Scientist: The target is 6,7-dimethyl-8-ribityllumazine synthase from a Marinimicrobia bacterium: MIDISKIRLSIVVSEFNNMITDSLKDSAIGYFIDNGGDRSKVNIHSVPGAFEIPGVVSKLIKNNKADIVVALGCIIKGETPHFDYIATETSRALMRMIVDSDIPIGFGVLTTNDMQQAIDRSKSDDTNKGREAMHAAFELYKTYKGISI

The starting design is a 66-residue minibinder: HEIRLEGLSLAELRALFERAVRDGDAAEQNRIIFRLHYLAEERGSADARIAFEEFSRERARVNPYQ

Here is the predicted structure of the unmutated complex.
């Protein structure tokens, strides 16, 4: 039997687009608590930008600091090649860790063509992408526990 | 204290945004962008909508390592 109240959640959230990413974070935490999570078991790690997310996630996994990790960020296309580079390299690093780790990692790093799309994906309702990332990570936790014996 | 954005014209908001770009103040740039979003959505300002889209693109351009 899984005791949800014991689950340690770590959130790694970028600050650059904090009006977006704070909403993603708040909705992710809200989902966790609404489903039996203990707020005192939530640890938040703020990083300057999306490029800094994978390194912190890697350290959390390596040091067994969490039972679930949720990565939250926002990268907006600025008509420069850096959008494609940052979005691709961040996603690639996180996907490798998702495959290699026994700890579920929720992926909530938005990559959008403009700020309005990011706003639309971070509304305080059931469509919030931070909430969705937390939901997916929570379901993965249960799935992984069902595989492990 | 942060400068209050309430009551500023679009020209004044643009001047503040351009200063925030020169200063490398990405947080202030974002604060001005969200004021413009409010004016576009809640006050129906078409000119604020245009500025919101322009300033959002510029912020992403001048801060490439988001």
């Amino acid at each position: 039997m899984i005791d949800i109240s014991k689950i340690r959640l770590s959130i790694v959230v970028s600050e650059f687009n904090n009006m977006i990413t704070d909403s993603l974070k708040d909705s992710a935490i809200g989902y966790f608590i609404d489903n039996g999570g203990d707020r005192s078991k939530v640890n938040i790690h703020s990083v300057p930008g999306a490029f800094e997310i994978p390194g912190v996630v890697s350290k959390l996994i390596k040091n067994n600091k969490a039972d679930i990790v949720v990565a939250l960020g926002c990268i907006i296309k600025g008509e420069t090649p850096h959008f494609d580079y940052i979005a691709t390299e961040t996603s690639r690093a996180l996907m490798r860790m998702i495959v290699d780790s026994d700890i579920p990692i929720g992926f909530g790093v938005l990559t959008t063509n403009d700020m309005q799309q990011a706003i639309d994906r971070s509304k305080s309702d059931d469509t919030n992408k931070g909430r969705e990332a937390m939901h997916a990570a929570f379901e993965l936790y249960k799935t992984y526990k069902g595989i492990s014996i | 204290h942060e400068i209050r954005l309430e009551g500023l014209s679009l020209a004044e908001l643009r001047a503040l945004f351009e200063r925030a770009v020169r200063d490398g103040d990405a947080a202030e740039q974002n604060r001005i962008i969200f004021r413009l979003h409010y004016l576009a959505e809640e006050r129906g300002s078409a000119d604020a909508r245009i500025a919101f889209e322009e300033f959002s693109r510029e912020r992403a351009r001048v801060n490439p390592y988001q």

How does it sit?

Colleague: All structures and binding outcomes here come from a prediction model, not from measurement. In the binder's second helix, Ala26 touches the target's Phe16, Phe34 lies against Met19, Ile20, Met115 and Ile119, and His37 hydrogen-bonds to Gln116. From its third helix, Arg49 also bonds to Gln116, Phe52 covers Met115, Gln116 and Ile119, and Arg59 engages Phe16 and Asn17. The binder's tail, Asn63 to Gln66, reaches the target's Phe16, Ala50, Ile76 and His82, among others.

Scientist: The first step changes the binder's Phe34 to Trp, Arg59 to Ser and Asn63 to Lys. Phe34 covers the target's Met19 patch, and the other two touch its Phe16. What happens?

Colleague: Computed binding goes down sharply, and the binder has no reliable placement. Trp may crowd the patch, and Ser is probably too short to keep Arg59's hydrogen bonds, but their effects can't be separated.

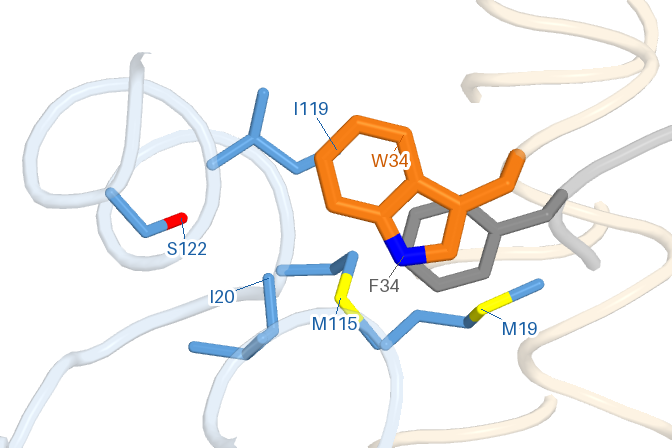
Phe34 to Trp near Met19, Ile20, Met115 and Ile119, with the old side chain gray, the new one orange and target residues blue. In every panel, a dashed line is a polar contact in that particular model; the discussion ignores those that don't recur across predictions.

Scientist: What about Ala26 to Gly, Arg57 to Gln and Arg59 to Gln? Ala26 and Arg59 contact the target's Phe16, while Arg57 grazes Glu79.

Colleague: The combination is expected to reduce affinity, and the pose becomes uncertain. Gly removes the methyl group touching Phe16 and can loosen a helix, which may contribute.

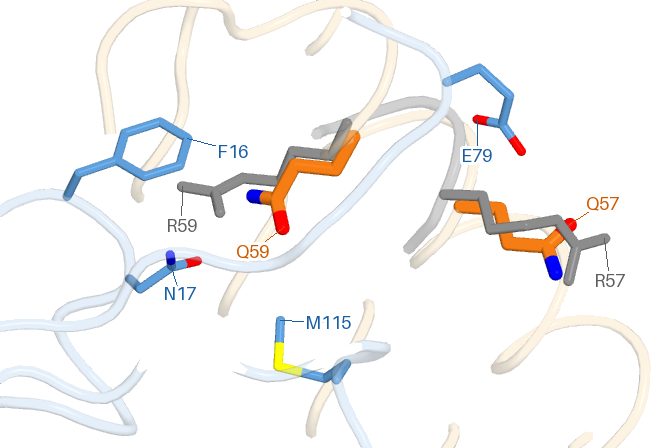
Arg59 to Gln and Arg57 to Gln, with target Phe16, Asn17 and Glu79.

Scientist: Next come Ala60 to Glu and Gln66 to Arg. Ala60 skims the target's Ile76 to Gly78. Gln66 rests on Phe16, Ile75 and Ile76, hydrogen-bonding to Asn17 and the backbones of Ala50 and Ile76.

Colleague: Computed binding goes down, with no dependable pose. Gln's neutral amide both donates and accepts hydrogen bonds, and the longer, charged Arg may fit that site poorly.

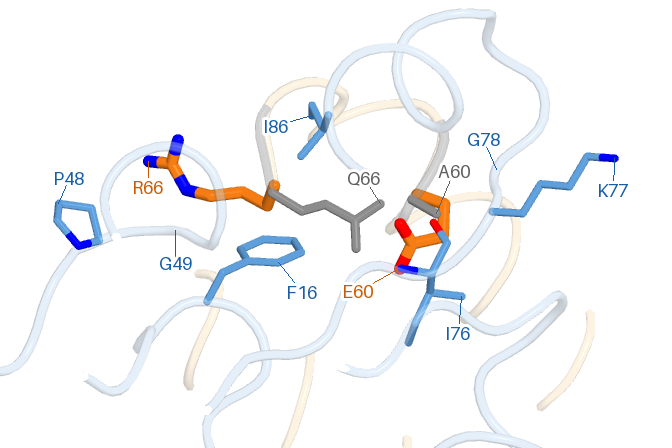
Gln66 to Arg and Ala60 to Glu, with target Phe16, Ile76 and Lys77.

Scientist: And Arg57 to Phe with Arg61 to Lys? Both arginines only brush the target's loop from Gly78 to Thr80.

Colleague: These replacements are expected to reduce affinity. Both new residues lean on Glu79, and binder Asn30 gains a bond to the Phe16 backbone. However, Ala26 leaves Phe16 and Arg59 loses its bond to Asn17, possibly a poor trade.

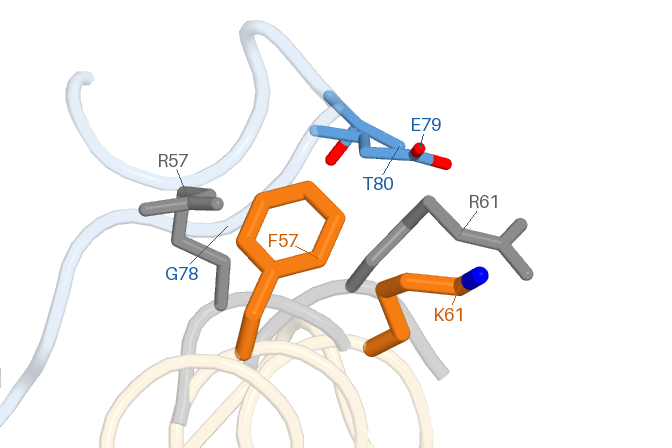
Arg61 to Lys and Arg57 to Phe beside target Gly78, Glu79 and Thr80.

Scientist: Take Phe34 to Trp with Phe52 to Tyr. Both original rings lie on the target's Met115 and Ile119.

Colleague: Computed binding goes down a long way, and no convincing pose emerges. Each replacement adds bulk and a polar group, which this largely hydrophobic surface may not accommodate.

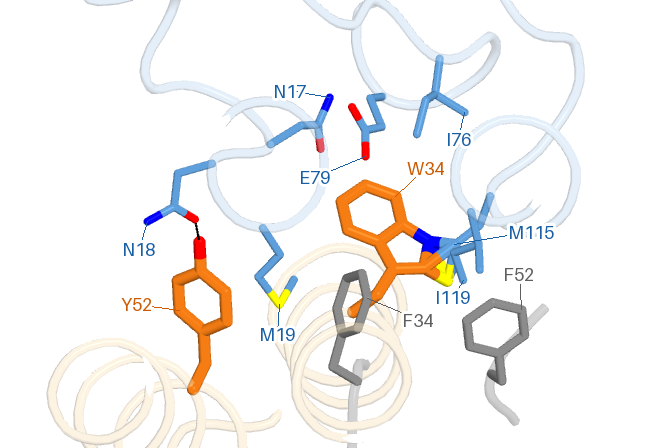
Phe34 to Trp and Phe52 to Tyr, with target Met19, Met115 and Ile119.

Scientist: How about Phe34 to Lys, Arg59 to His and Ala60 to Tyr? These sit at the target's Met19 patch, at Phe16 and Asn17, and just beside Ile76, respectively.

Colleague: Together they are expected to reduce affinity. Tyr60 reaches Phe16, Ile76 and Met115 and bonds to Asn17. But Lys34 keeps only Met19, and His59 touches Phe16 without Arg's hydrogen bonds. Those losses may outweigh the added contact.

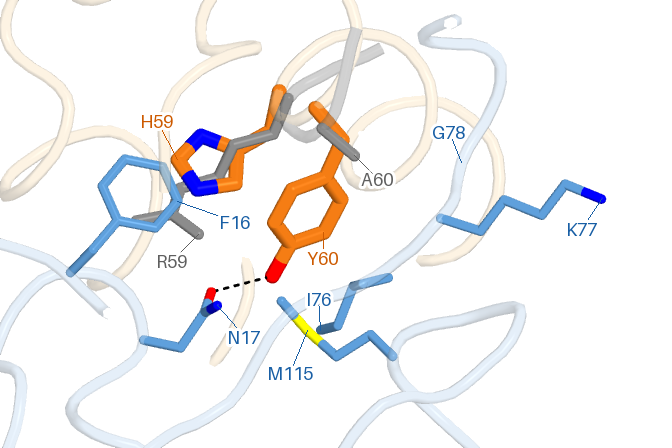
Ala60 to Tyr and Arg59 to His, with target Phe16, Asn17, Ile76 and Met115.

Scientist: Now Arg61 to His and Gln66 to Ser. Arg61 grazes the target's Gly78 and Thr80, and Gln66 bridges Asn17, Ala50 and Ile76.

Colleague: A large drop in computed binding follows, leaving the placement unresolved. Ser can hydrogen-bond, but probably lacks the reach of Gln.

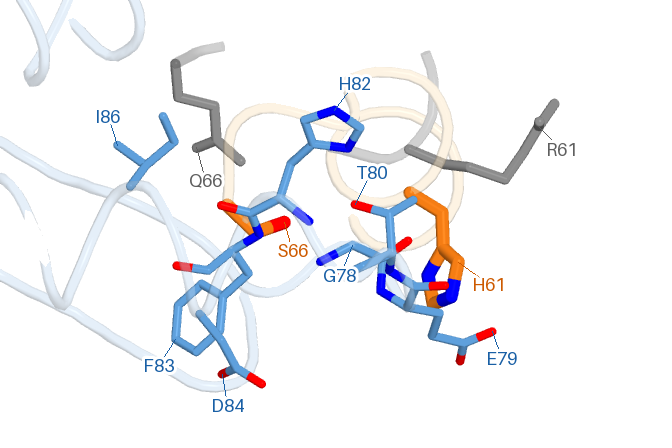
Gln66 to Ser and Arg61 to His, with target Gly78, Thr80 and His82.

Scientist: What of Phe52 to Pro, Arg59 to Tyr and Gln66 to Glu? Phe52 covers the target's Met115, Gln116 and Ile119, and the others both bond to Asn17.

Colleague: They are expected to reduce affinity greatly, and the model finds no trustworthy pose. Pro in mid-helix tends to break it, and Glu lacks Gln's side-chain hydrogen-bond donor. Either could mask whatever Tyr59 does.

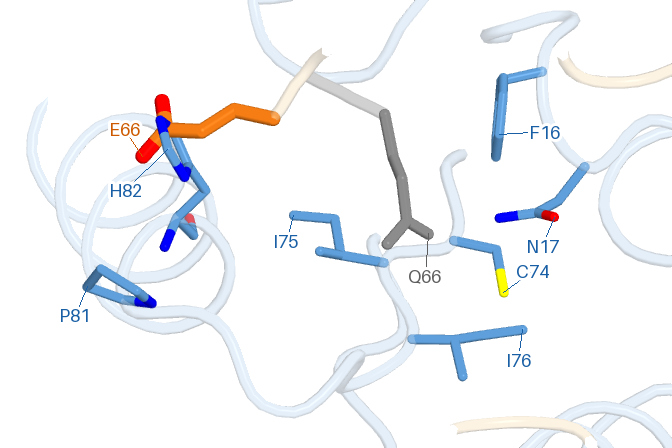
Gln66 to Glu, with target Phe16, Asn17, Ile75 and Ile76.

Scientist: Consider Phe52 to Leu, Ala60 to Arg and Pro64 to Glu. Phe52 lies on the target's Met115 helix, Ala60 skims Ile76 to Gly78, and Pro64 touches His82.

Colleague: Computed binding goes down, and the binder shifts. Arg60 packs against Glu79 and forms a backbone bond with it, but Leu52 has no lasting contact and Glu64 hardly reaches His82. Binder Arg49 lets go of Gln116, and Arg59 of Phe16. Leu may be too small to hold that helix in place.

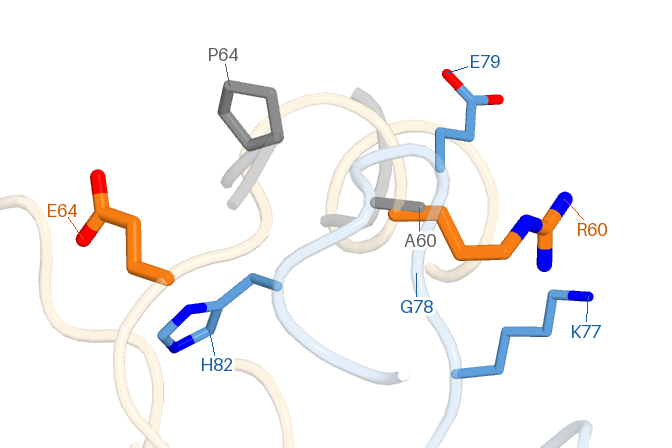
Ala60 to Arg and Pro64 to Glu, with target Glu79 and His82.

Scientist: And Ser56 to Leu with Arg57 to His? They lightly touch the target's Met115 and Glu79, respectively.

Colleague: Computed binding goes down steeply, without a credible pose. Such faint contacts don't explain the result, though Leu may need more room than there is beside Met115.

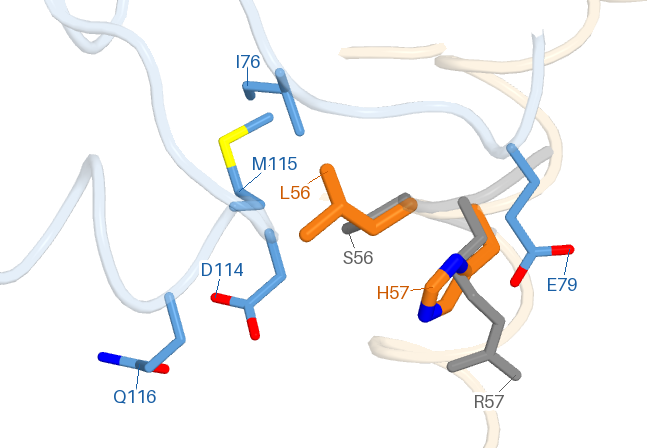
Ser56 to Leu and Arg57 to His, with target Glu79 and Met115.

Scientist: The next step is Asn30 to Phe and Gln66 to Lys. Asn30 brushes the target's Asn18, Met19 and Met115, while Gln66 bonds to Asn17, Ala50 and Ile76.

Colleague: This is expected to reduce affinity markedly, and the binder's position is unclear. Lys cannot reproduce an amide's bonding, and a rigid ring may be too bulky at position 30.

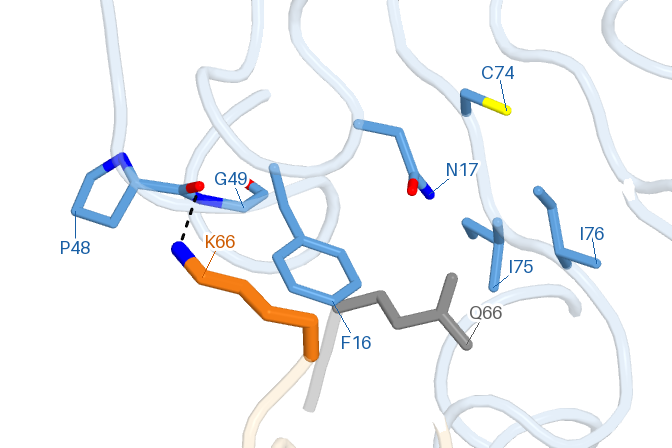
Gln66 to Lys, with target Phe16, Asn17, Ile75 and Ile76.

Scientist: What about Phe34 to Trp with Phe52 to Ile, where the two rings share the target's Met115 and Ile119?

Colleague: Computed binding goes far down, again with no reliable pose. Shrinking one side chain apparently doesn't offset enlarging the other. Trp34 is common to several large drops, although it never appears alone.

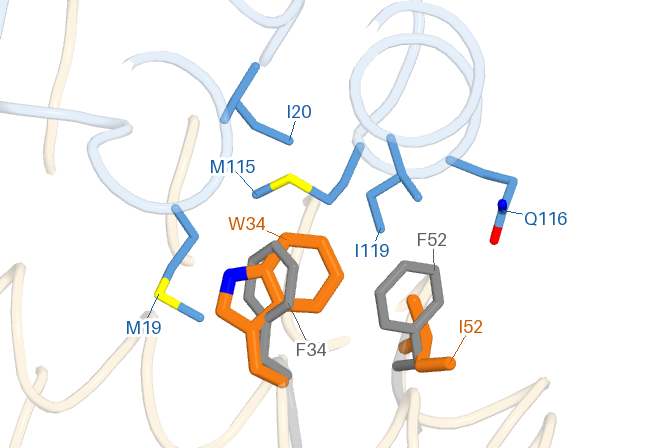
Phe34 to Trp and Phe52 to Ile, with target Met19, Met115 and Ile119.

Scientist: Then Arg59 to Tyr and Tyr65 to Arg. Arg59 bonds to the target's Asn17 and the Phe16 backbone. Tyr65 bonds to His82 and rests on it and Ile86.

Colleague: The pair is expected to enhance affinity, and this becomes the running best. Tyr59 lies against Phe16, Asn17 and Met115 and hydrogen-bonds to Asn17, while Arg65 forms a salt bridge with Glu52. Binder Asn30 settles onto Asn17 and Met19, though Phe34 leaves Met115. A ring with a polar tip seems to suit this mixed surface, but the charge pairing could matter as much.

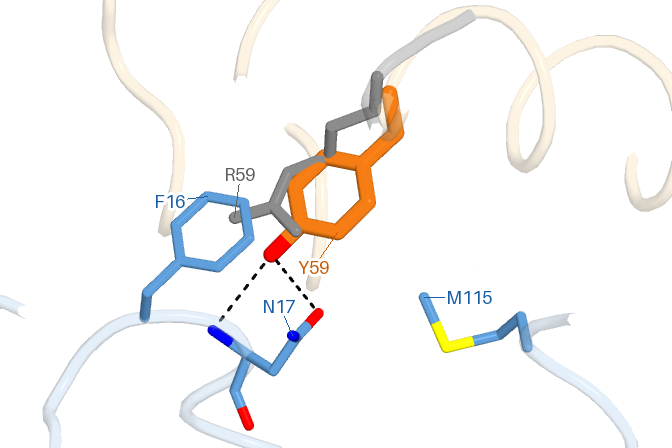
Arg59 to Tyr, with target Phe16, Asn17 and Met115.

Scientist: On that design, how do Ala26 to Pro, Asn30 to Leu and Phe34 to Ile fare? Ala26 touches the target's Phe16, Asn30 now bonds to the Asn18 and Met19 backbones, and Phe34 covers Met19, Ile20 and Ile119.

Colleague: Computed binding goes up, so all three join the running best. Pro26 stays on Phe16, Leu30 spans Asn17, Met19 and Met115, and Ile34 keeps Met19 and Ile119. Binder Arg31 also reaches Met19, while Tyr59 loses some contact with Asn17. Hydrophobic packing between the methionines may be worth more than Asn30's bonds.

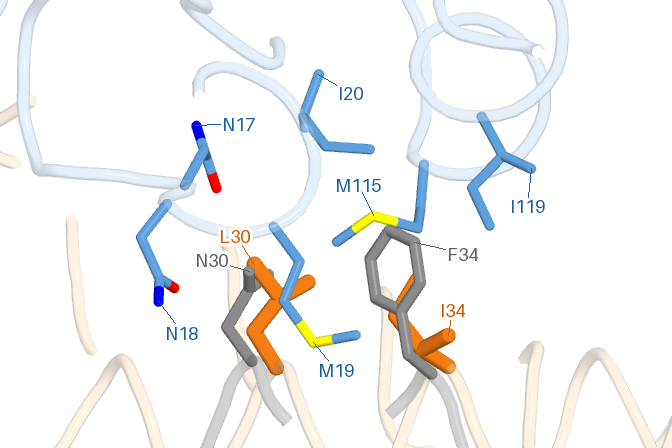
Asn30 to Leu and Phe34 to Ile, with target Asn17, Met19, Met115 and Ile119.

Scientist: Next are Arg65 to Tyr and Gln66 to Ala. Arg65 pairs with the target's Glu52, and Gln66 still bonds to Asn17, Ala50 and Ile76.

Colleague: Against the running best, computed binding goes down. Tyr65 only grazes Phe16 and doesn't recover His82. Ala66 keeps just Phe16, and binder Tyr59 slips off that ring. Losing both the salt bridge and the hydrogen bonds probably loosens the tail.

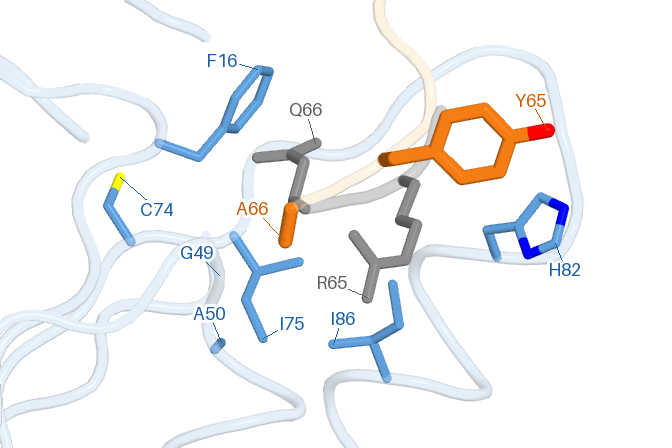
Gln66 to Ala and Arg65 to Tyr, with target Phe16, Ala50 and His82.

Scientist: And Pro26 to Trp with Arg61 to Thr? Pro26 touches the target's Phe16, and Arg61 skims Glu79.

Colleague: This step is expected to enhance affinity, and both replacements carry into the running best. Trp26 spreads across Glu15, Phe16, Asn17 and Asn18, while Thr61 remains marginal. The broad ring is the likelier cause, though it isn't isolated.

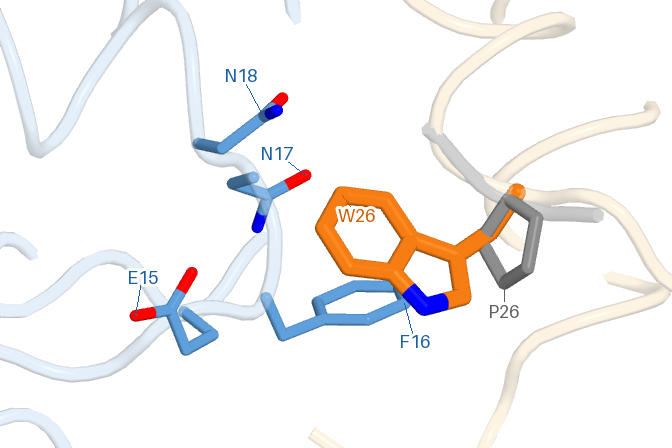
Pro26 to Trp, with target Glu15, Phe16, Asn17 and Asn18.

Scientist: What follows from Arg49 to Asn and Tyr59 to Asn? Arg49 bonds to the target's Gln116, and Tyr59 bonds to Asn17 while touching Phe16 and Met115.

Colleague: They are expected to reduce affinity substantially, with no firm pose. Asn is probably too short to reach Gln116 from position 49 or to span Phe16 and Met115 from position 59.

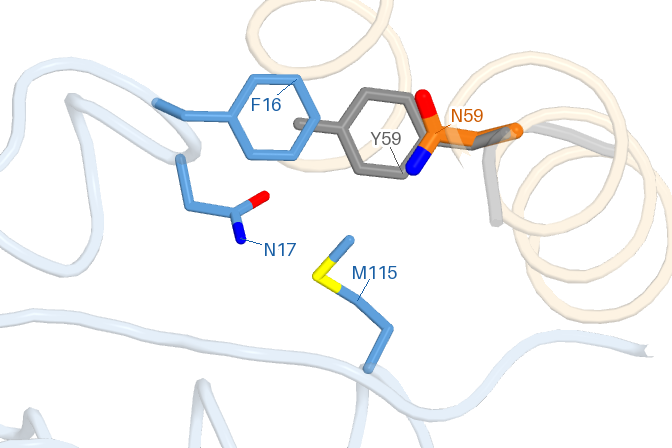
Tyr59 to Asn, with target Phe16, Asn17 and Met115.

Scientist: How about Leu30 to Asp and Ile34 to Phe? Both touch the target's Met19, with Leu30 also on Asn17 and Met115, and Ile34 on Ile119.

Colleague: Computed binding goes down heavily. Phe34 regains Ile20 and Met115, but Asp30 holds only Met19, and binder Trp26 and Arg31 lose Asn17 and Met19, respectively. Since Phe34 is tolerated in earlier designs, a charge beside the methionines is the likelier problem.

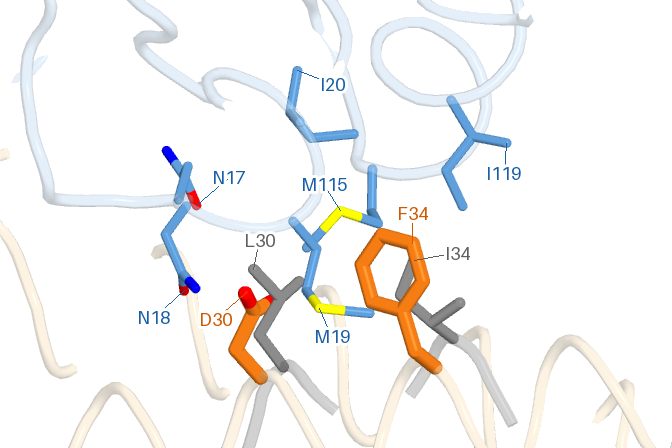
Leu30 to Asp and Ile34 to Phe, with target Met19, Ile20, Met115 and Ile119.

Scientist: Which design is best overall?

Colleague: The one with Trp26, Leu30, Ile34, Tyr59, Thr61 and Arg65. Its computed binding is far above the start's, and its interface is confidently predicted: HEIRLEGLSLAELRALFERAVRDGDWAEQLRIIIRLHYLAEERGSADARIAFEEFSREYATVNPRQ

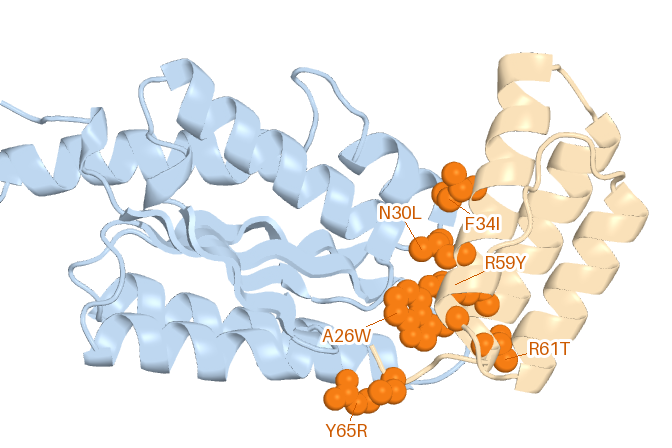
The final complex, with the target pale blue, the binder pale orange and side chains that differ from the start as orange spheres.

Scientist: So what does this target want from a binder?

Colleague: The predictions favor hydrophobic cover for the target's Met19, Met115 and Ile119, supplied by Leu30, Ile34 and Phe52. Around its Phe16 and Asn17 they favor aromatics: a broad Trp26, and a Tyr59 that also hydrogen-bonds. The favored design keeps His37 and Arg49 bonded to the target's Gln116, pairs Arg65 with Glu52, and ends in Gln66, whose length and neutral amide seem to fit beside Asn17 and Ile76.

They disfavor designs with Trp or Lys at binder position 34, Asp or Phe at 30, Leu at 56, short polar residues at 59, or any of the replacements tried for Phe52 and Gln66. Added contact with the target's Glu79 brings no predicted gain. Because every step combines replacements, these single-position preferences remain inferences.